Biochemist: The target is a DUF3240 domain-containing protein from Pseudomonadota: MPDVLLTLIMPDDIAQHVEDLLLSRPDLVPGFTVSAAEGHGSVVPLVEDTELVAGHAPRTVIRTVGPETAKREVLALIKREMPNANVFYWLIPIIEAKHI

The starting nanobody, numbered sequentially, is: QVQLQESGGGLEQAGDSLRLSCAASGLTGTVYLQGWFRQAPGKEREFVAYIDDRTGELYYTNSVKGRFTISRDNAKNTVYLQMNSLKPEDTAVYYCARLLLRVTGGTREFYWYWGQGTQVTVSS

Co-folded model of the target and the binder:
Amino acid sequence: MPDVLLTLIMPDDIAQHVEDLLLSRPDLVPGFTVSAAEGHGSVVPLVEDTELVAGHAPRTVIRTVGPETAKREVLALIKREMPNANVFYWLIPIIEAKHI
Amino acid sequence: QVQLQESGGGLEQAGDSLRLSCAASGLTGTVYLQGWFRQAPGKEREFVAYIDDRTGELYYTNSVKGRFTISRDNAKNTVYLQMNSLKPEDTAVYYCARLLLRVTGGTREFYWYWGQGTQVTVSS
């Protein structure tokens, strides 16, 4: 599979650092999108007292499409530079991604 | 269609100066970063200099600090790289690049656009 969608989910307070890592490697990440989300659980655990009372927390979602080898290298970069960060990810194979 | 066109490359002697230009057309969205990368034969593409368009701050890789100056002319949609005190190690294909940010309904989209490259060769 040449292309995958990498989705990253993280607490808002580390999002800028992750974005900066992606911006540092345009060879691996020719583009990405960032959106806000509300997290309700186990994949990025609620840790602050206010989050535990509310039952949810703000989250940042980053999505980027490209070769699987490049996206796995992105994951290795994040693990190396932010080894204890509360970042969850998944990879989804892409049938096709092109500009119209 | 976003298009970036480099010009100004050539053959120079060590110690000489050269100025690269990059004109842009077809841009939609906000320029977030713009600048220059280079790729020497057999090496990975590396960052040279860029402007953070939000703050106006300039960044340079260590090997070019004090010798290269990046600047822009927003009226002409053009970015420049003034390269002084050239060294043979500066030999590479130089690419201009722009990172565009587009915001749609609370989503921020970042995408890099690249020129075709211009060759700079510095002989000793």
């Amino acid at each position: 599979m040449p292309d995958v969608l990498l989705t990253l989910i993280m607490p808002d307070d580390i999002a800028q650092h992750v974005e900066d890592l992606l911006l540092s490697r345009p060879d691996l990440v020719p583009g990405f999108t960032v959106s806000a989300a509300e997290g309700h659980g186990s994949v990025v655990p609620l840790v602050e007292d206010t989050e535990l009372v509310a039952g949810h927390a703000p989250r940042t979602v980053i999505r980027t499409v490209g070769p699987e080898t490049a996206k796995r290298e992105v994951l290795a970069l994040i693990k190396r530079e932010m080894p204890n960060a509360n970042v969850f990810y998944w990879l989804i194979p892409i049938i096709e991604a092109k500009h119209i | 269609q976003v298009q970036l066109q480099e010009s100004g490359g050539g053959l120079e002697q060590a110690g000489d100066s050269l100025r690269l230009s990059c004109a842009a057309s077809g841009l939609t969205g906000t320029v977030y970063l713009q600048g220059w990368f280079r790729q020497a034969p057999g090496k990975e593409r590396e960052f040279v200099a860029y402007i953070d368009d939000r703050t106006g701050e300039l960044y340079y890789t260590n090997s070019v600090k004090g010798r290269f100056t990046i600047s822009r002319d927003n009226a002409k949609n053009t970015v420049y790289l003034q390269m002084n005190s050239l060294k043979p190690e500066d030999t590479a294909v130089y690419y201009c690049a722009r990172l565009l940010l587009r915001v749609t309904g609370g989503t921020r989209e970042f995408y890099w656009y690249w020129g075709q490259g211009t060759q700079v060769t510095v002989s000793s």

Structural biologist: All structures and outcomes here are computed predictions, not measurements.

Biochemist: The first round is E109N+Y111Q, in the binder's CDR3 loop. Glu109 rests against target Thr33, and Tyr111 against target Pro30 and Gly31. What happens?

Structural biologist: Computed binding goes up, making this the running best. Asn109 only grazes target Phe32 and Thr33, while Gln111 hydrogen-bonds to the backbone of Pro30. That bond may help, though neither swap can be credited separately.

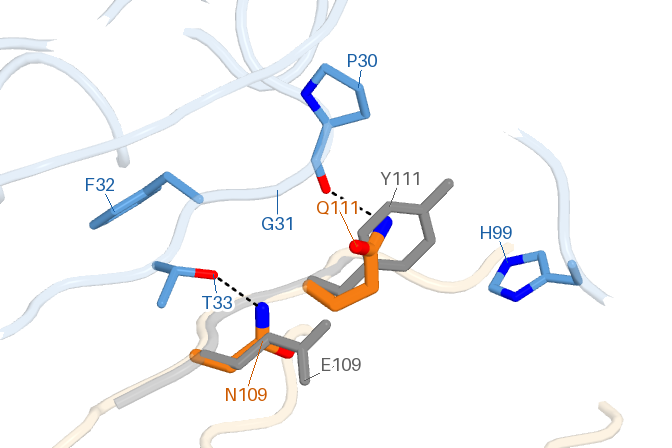
E109N+Y111Q near target Pro30, Gly31, Phe32 and Thr33, with old side chains gray, new ones orange and target residues blue. These views use one predicted model apiece and draw its polar contacts as dashes; only those that persist from model to model count as bonds in the text.

Biochemist: What about L99I+F110T? Both old residues touch target Leu23. Phe110 also lies against target Phe32 and Val34, and its backbone hydrogen-bonds to that of Phe32.

Structural biologist: Computed binding goes down sharply, and no reliable bound structure emerges. Threonine may be too small and polar for that hydrophobic patch, but the isoleucine could contribute.

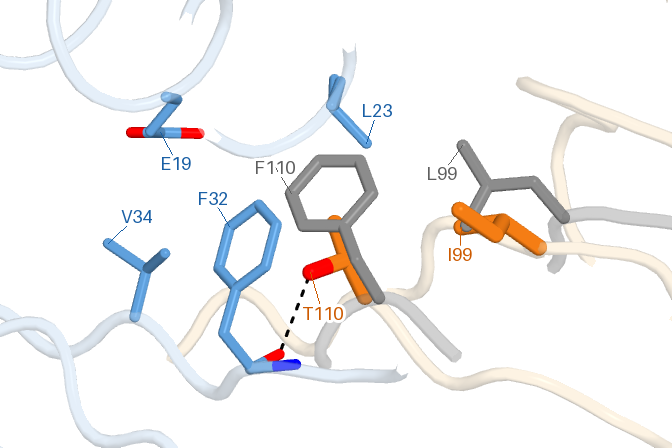
L99I+F110T beside target Leu23, Phe32 and Val34.

Biochemist: And Y32F+N109V? Binder Tyr32, in CDR1, brushes target Leu23, while Asn109 skims target Phe32 and Thr33.

Structural biologist: This pair sends computed binding down. The new phenylalanine stays at the fringe of Leu23, and Val109 settles against Thr33. Position 109 may prefer a polar group, although the two effects are entangled.

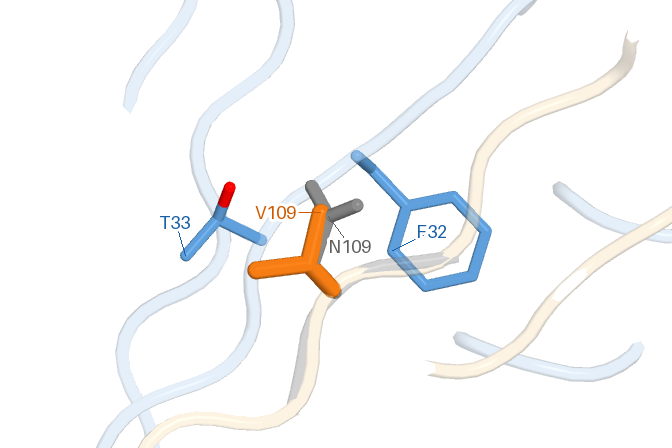
N109V with target Phe32 and Thr33.

Biochemist: Suppose Y32A alone removes the binder ring that brushes target Leu23?

Structural biologist: Computed binding holds about level, and the running best keeps its tyrosine. Ala32 has no lasting target contact, suggesting the ring adds little in this design.

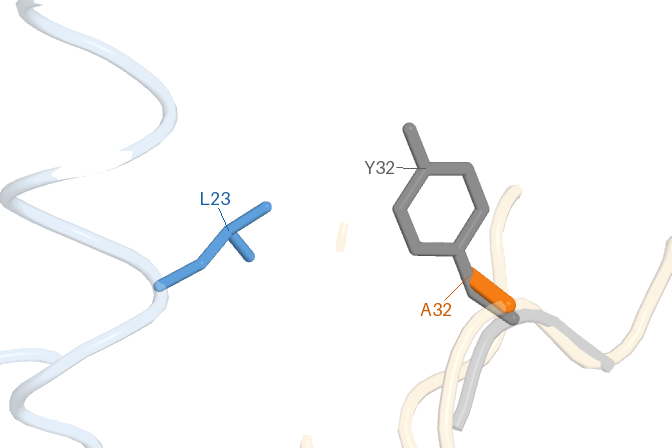
Y32A beside target Leu23.

Biochemist: How does F110H fare, changing the ring that lies against target Leu23, Phe32 and Val34?

Structural biologist: Computed binding goes down. His110 keeps Leu23, Phe32 and the backbone bond but loses Val34, while binder Asn109 gains a hydrogen bond to the target's Phe32 backbone. A smaller, more polar ring probably covers the patch less well.

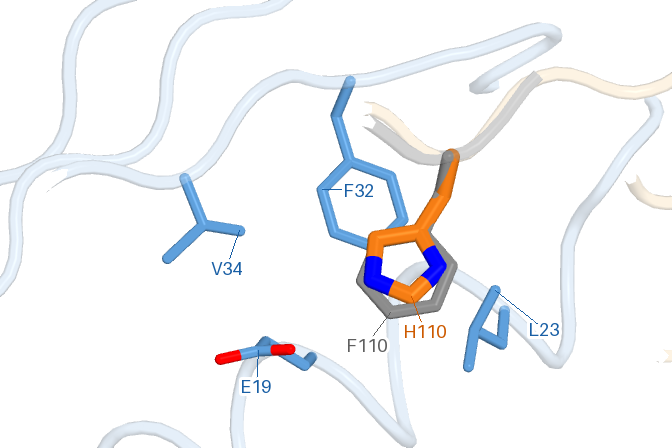
F110H among target Leu23, Phe32 and Val34.

Biochemist: Then N109L, where asparagine lightly touches target Phe32 and Thr33?

Structural biologist: Down goes computed binding, even with added contacts. Binder Leu109 and Thr107 both meet Thr33, and binder Tyr32 leans on target Leu23. Leucine's side chain cannot hydrogen-bond, which may matter beside a threonine and an exposed strand backbone.

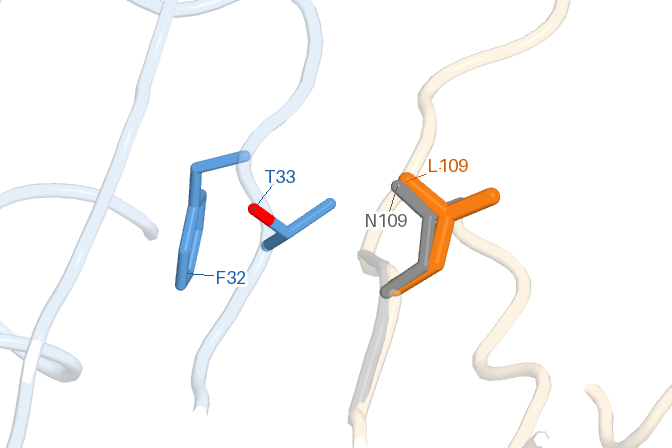
N109L next to target Phe32 and Thr33.

Biochemist: N109S+F110W changes that same asparagine, plus the phenylalanine spanning target Leu23, Phe32 and Val34. What follows?

Structural biologist: Computed binding moves down. Ser109 makes the same faint contacts as asparagine. Trp110 retains Leu23, Phe32 and the backbone bond but misses Val34, so its shape may fit poorly, though serine could share the blame.

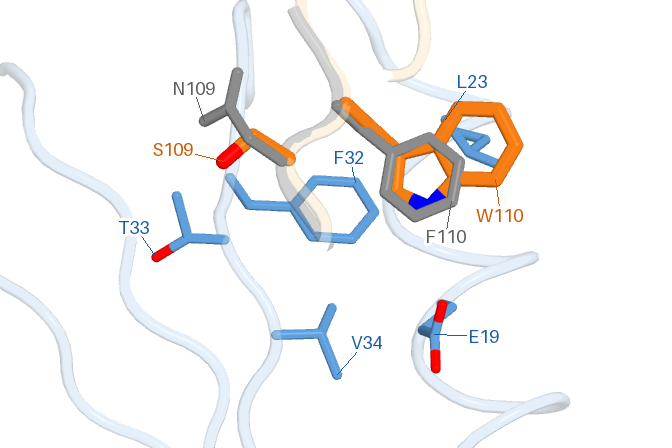
N109S+F110W with target Leu23, Phe32, Thr33 and Val34.

Biochemist: What of L99V+Q111L? Leu99 contacts target Leu23, and Gln111 bonds to the target's Pro30 backbone.

Structural biologist: They take computed binding down. Leu111 loses that bond and merely skirts target Pro30 and Gly31. Leu23 still meets binder Val99 and gains binder Tyr32, but loses binder Phe110. Either loss could account for the drop.

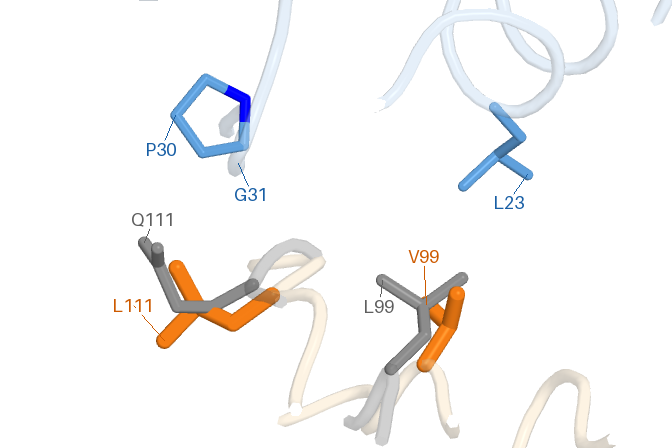
L99V+Q111L near target Leu23, Pro30 and Gly31.

Biochemist: And F110M, putting a flexible chain where the ring meets target Leu23, Phe32 and Val34?

Structural biologist: Computed binding goes down. Met110 keeps only its packing and backbone bond with Phe32. Being hydrophobic is apparently insufficient, and the broad phenyl ring seems better shaped to bridge the patch.

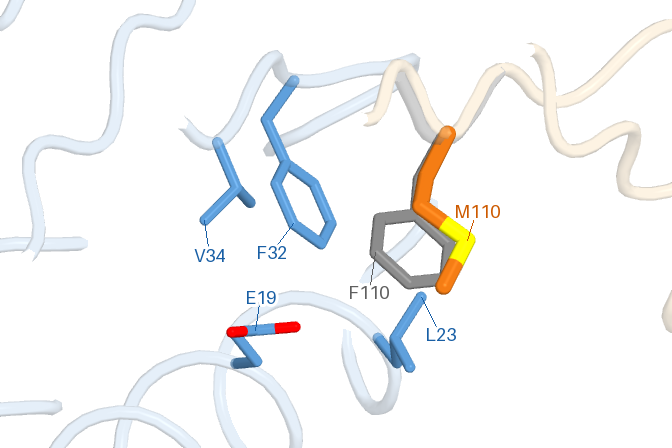
F110M facing target Leu23, Phe32 and Val34.

Biochemist: The next round is Q111M+W112V. Gln111 bonds to the target's Pro30 backbone. Trp112 does so through its own backbone, and also sits against target Pro26 and Pro30.

Structural biologist: Here computed binding goes far down, with no dependable placement of the binder. Aromatic faces pack well against proline rings, so losing tryptophan is a plausible cause, but glutamine's bonding group disappears too.

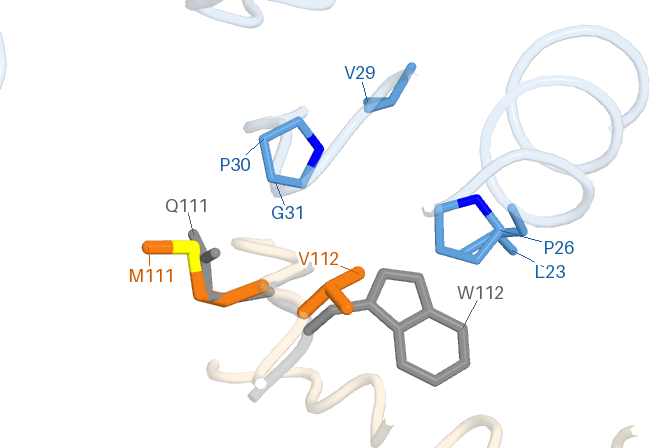
Q111M+W112V by target Pro26, Val29, Pro30 and Gly31.

Biochemist: What about R108M+F110W? Arg108 forms a salt bridge with target Glu19 and meets target Val34 through both packing and a backbone hydrogen bond. Phe110 covers the neighbouring hydrophobic patch.

Structural biologist: Computed binding goes down steeply, and the complex cannot be modelled with confidence. Trp110 allowed a bound structure earlier, which points toward the loss of arginine's charge without isolating it.

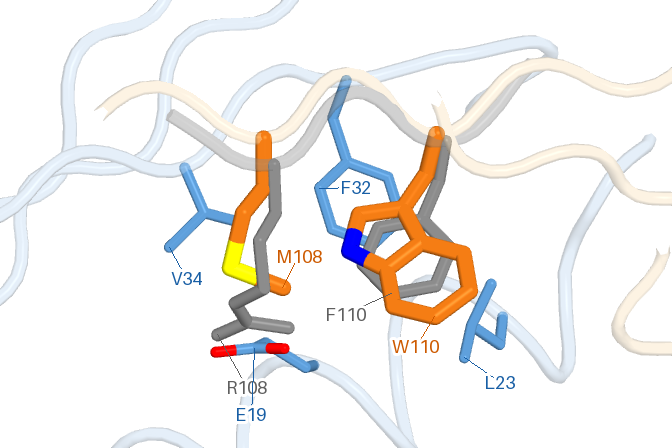
R108M+F110W with target Glu19, Leu23, Phe32 and Val34.

Biochemist: And N109H+W112D? Asn109 grazes target Phe32 and Thr33, while Trp112 covers target Pro26 and Pro30.

Structural biologist: That drives computed binding far down, leaving the binder's position uncertain. Aspartate puts a small charged group where a broad ring lay, probably a poor match for prolines. The histidine's share is unknown.

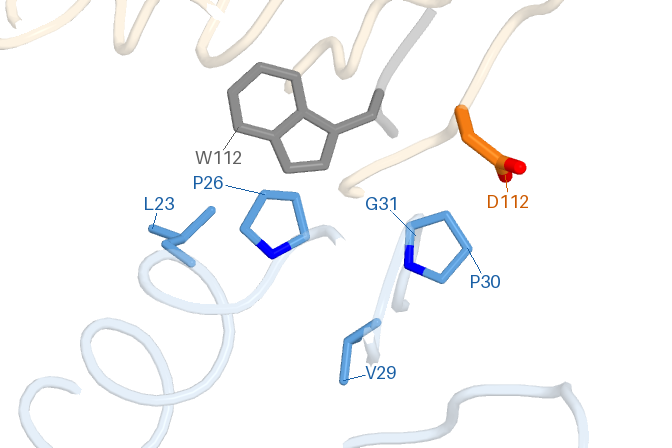
W112D near target Pro26, Val29 and Pro30.

Biochemist: How about R108M+Q111S, at the arginine paired with target Glu19 and the glutamine bonded to target Pro30?

Structural biologist: Computed binding goes down a long way, without a trustworthy bound arrangement. Methionine cannot form the salt bridge, and serine may be too short to replace glutamine's bond. Both could matter.

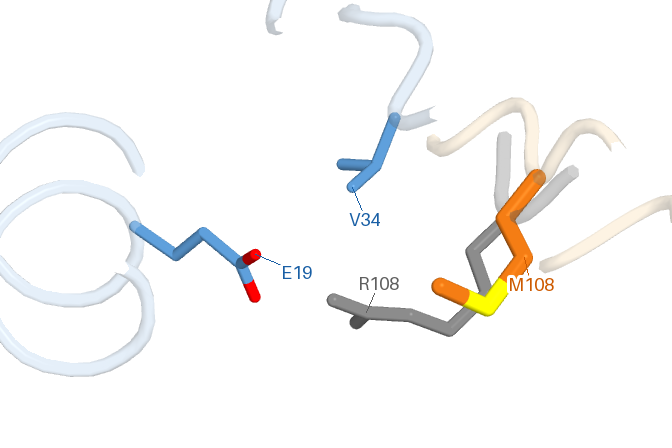
R108M beside target Glu19 and Val34.

Biochemist: Y32N+R108W replaces the tyrosine brushing target Leu23 and the arginine on target Glu19 and Val34. The result?

Structural biologist: A large step down in computed binding, with no convincing model of the complex. Since removing the tyrosine ring was tolerated earlier, exchanging arginine for a bulky neutral residue is the likelier cause.

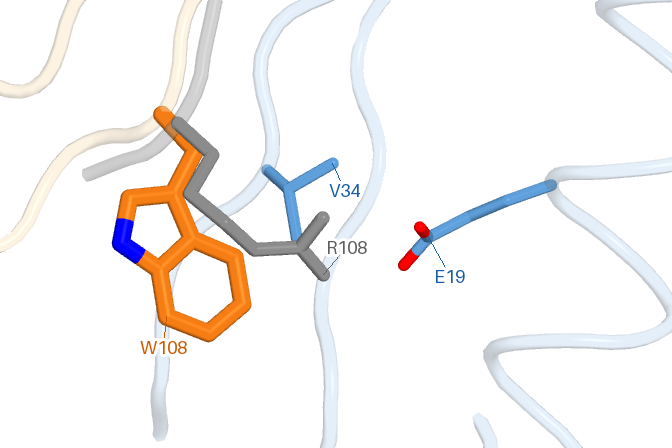
R108W against target Glu19 and Val34.

Biochemist: What does F110Y+W112T do? Phe110 spans target Leu23, Phe32 and Val34, and Trp112 lies on target Pro26 and Pro30.

Structural biologist: It brings computed binding down. Those contacts survive, Tyr110 adds a hydrogen bond to target Glu19, and Thr112 adds one to the Pro30 backbone. However, binder Glu44 now approaches target Glu73. Repulsion between them, or threonine's smaller surface, may outweigh the new bonds.

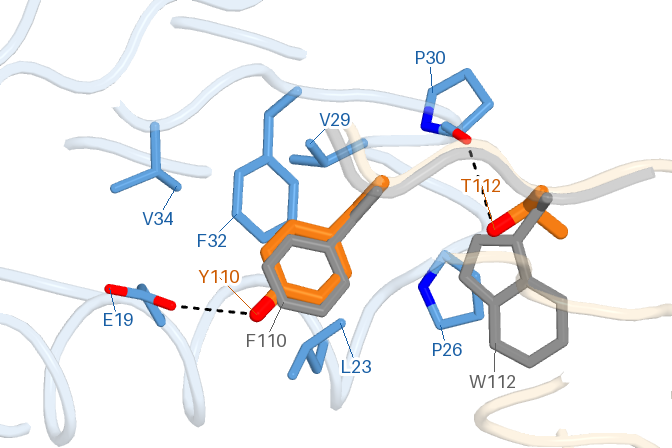
F110Y+W112T among target Glu19, Leu23, Pro26, Pro30, Phe32 and Val34.

Biochemist: And L58I+L99A? Leu58, in CDR2, has no persistent target contact, and Leu99 rests on target Leu23.

Structural biologist: Computed binding goes up, and both swaps join the running best. Ile58 still makes no stable contact, and Ala99 hardly reaches Leu23. Instead, binder Tyr32 and Leu33 close against Leu23, and binder Arg54 forms a salt bridge with target Asp20. The small alanine may let neighbouring loops settle closer, though Ile58 could help indirectly.

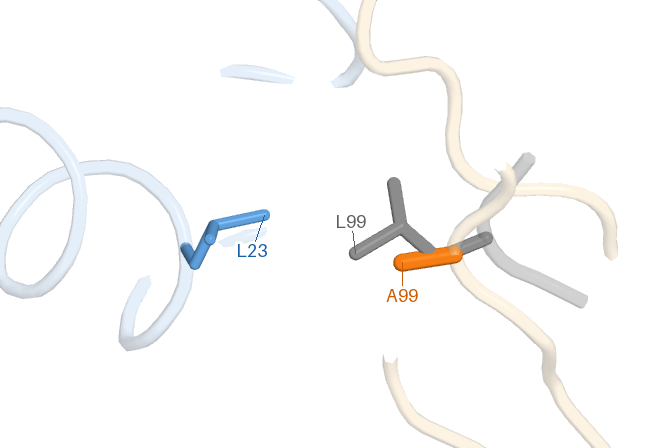
L99A next to target Leu23.

Biochemist: On that new background, what about R108L alone? Arg108 still engages target Glu19 and Val34.

Structural biologist: Computed binding goes down heavily, and the binder has no well-defined position. This swap isolates the arginine's importance. Leucine offers hydrophobic surface but no charge for Glu19, which is probably what is missing.

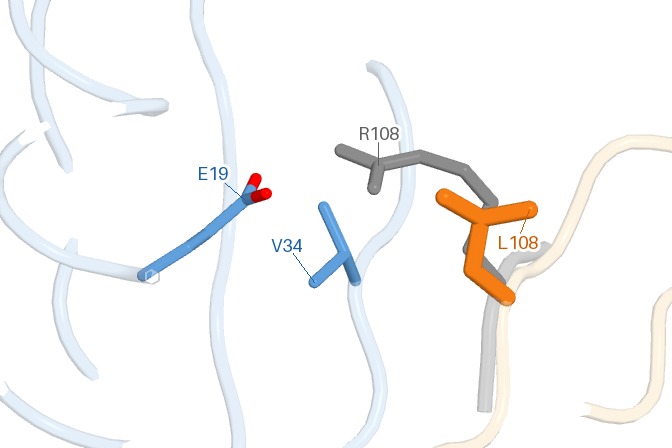
R108L with target Glu19 and Val34.

Biochemist: And Y32A, now that binder Tyr32 presses against target Leu23?

Structural biologist: This time computed binding goes up, so the swap enters the running best. Ala32 makes no regular target contact, and the contacts alone don't explain the gain. Perhaps tyrosine crowds the rearranged interface, which would fit its removal making little difference before L58I+L99A.

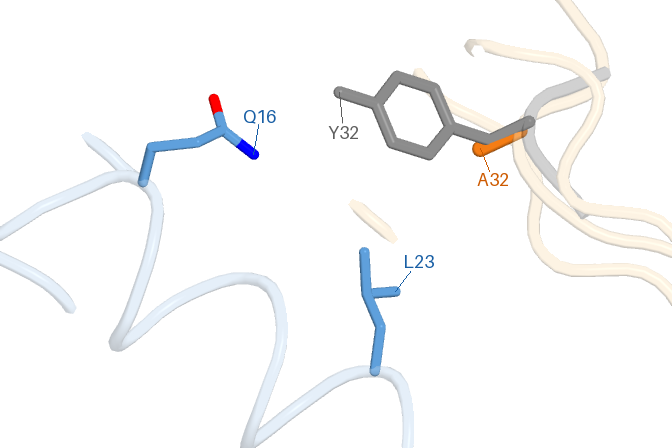
Y32A near target Gln16 and Leu23.

Biochemist: What happens with R108F, at the arginine that pairs with target Glu19 and lies along target Val34?

Structural biologist: Computed binding goes far down. Phe108 touches both residues and keeps the backbone bond to Val34, but the salt bridge is gone and binder Phe110 loses its Val34 contact. Packing against glutamate appears a poor substitute for pairing with its charge.

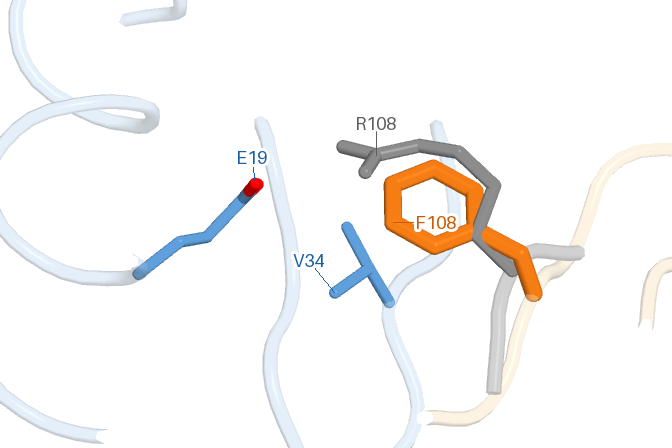
R108F alongside target Glu19 and Val34.

Biochemist: Which design is best overall?

Structural biologist: The one carrying Y32A+L58I+L99A+E109N+Y111Q. Its computed binding is far above that of the starting nanobody, and its interface is confidently predicted.

Its sequence is: QVQLQESGGGLEQAGDSLRLSCAASGLTGTVALQGWFRQAPGKEREFVAYIDDRTGEIYYTNSVKGRFTISRDNAKNTVYLQMNSLKPEDTAVYYCARALLRVTGGTRNFQWYWGQGTQVTVSS

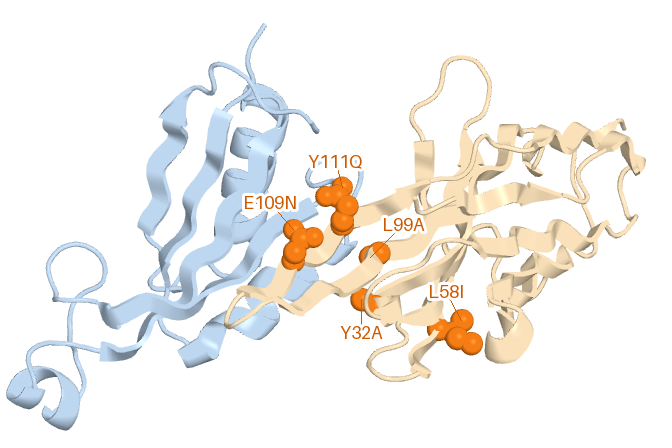
The whole final complex, with the target pale blue, the binder pale orange and side chains that differ from the start as orange spheres.

Biochemist: So what does this target want from a binder?

Structural biologist: The predictions favor a CDR3 running along the target's strand, with binder positions 108, 110 and 112 bonding backbone to backbone with target Val34, Phe32 and Pro30. They favor arginine at 108 to pair with target Glu19, and phenylalanine at 110 to span target Leu23, Phe32 and Val34. Tryptophan seems to suit 112, joining binder framework residues Phe37 and Trp114 around target Pro26, though it is only ever replaced in paired swaps.

Between those anchors, the favored combination is two neutral amides. In the final model, Asn109 hydrogen-bonds to target Thr33 and the Phe32 backbone, and Gln111 to the Pro30 backbone. Alanine is favored at binder position 99 together with Ile58, and then at binder position 32, in a design where Leu33 meets target Leu23 and Arg54 pairs with target Asp20.

The predictions argue against removing the charge at 108, reshaping the ring at 110, shrinking 112, or putting greasy side chains at 109 and probably 111, even when a swap adds contacts.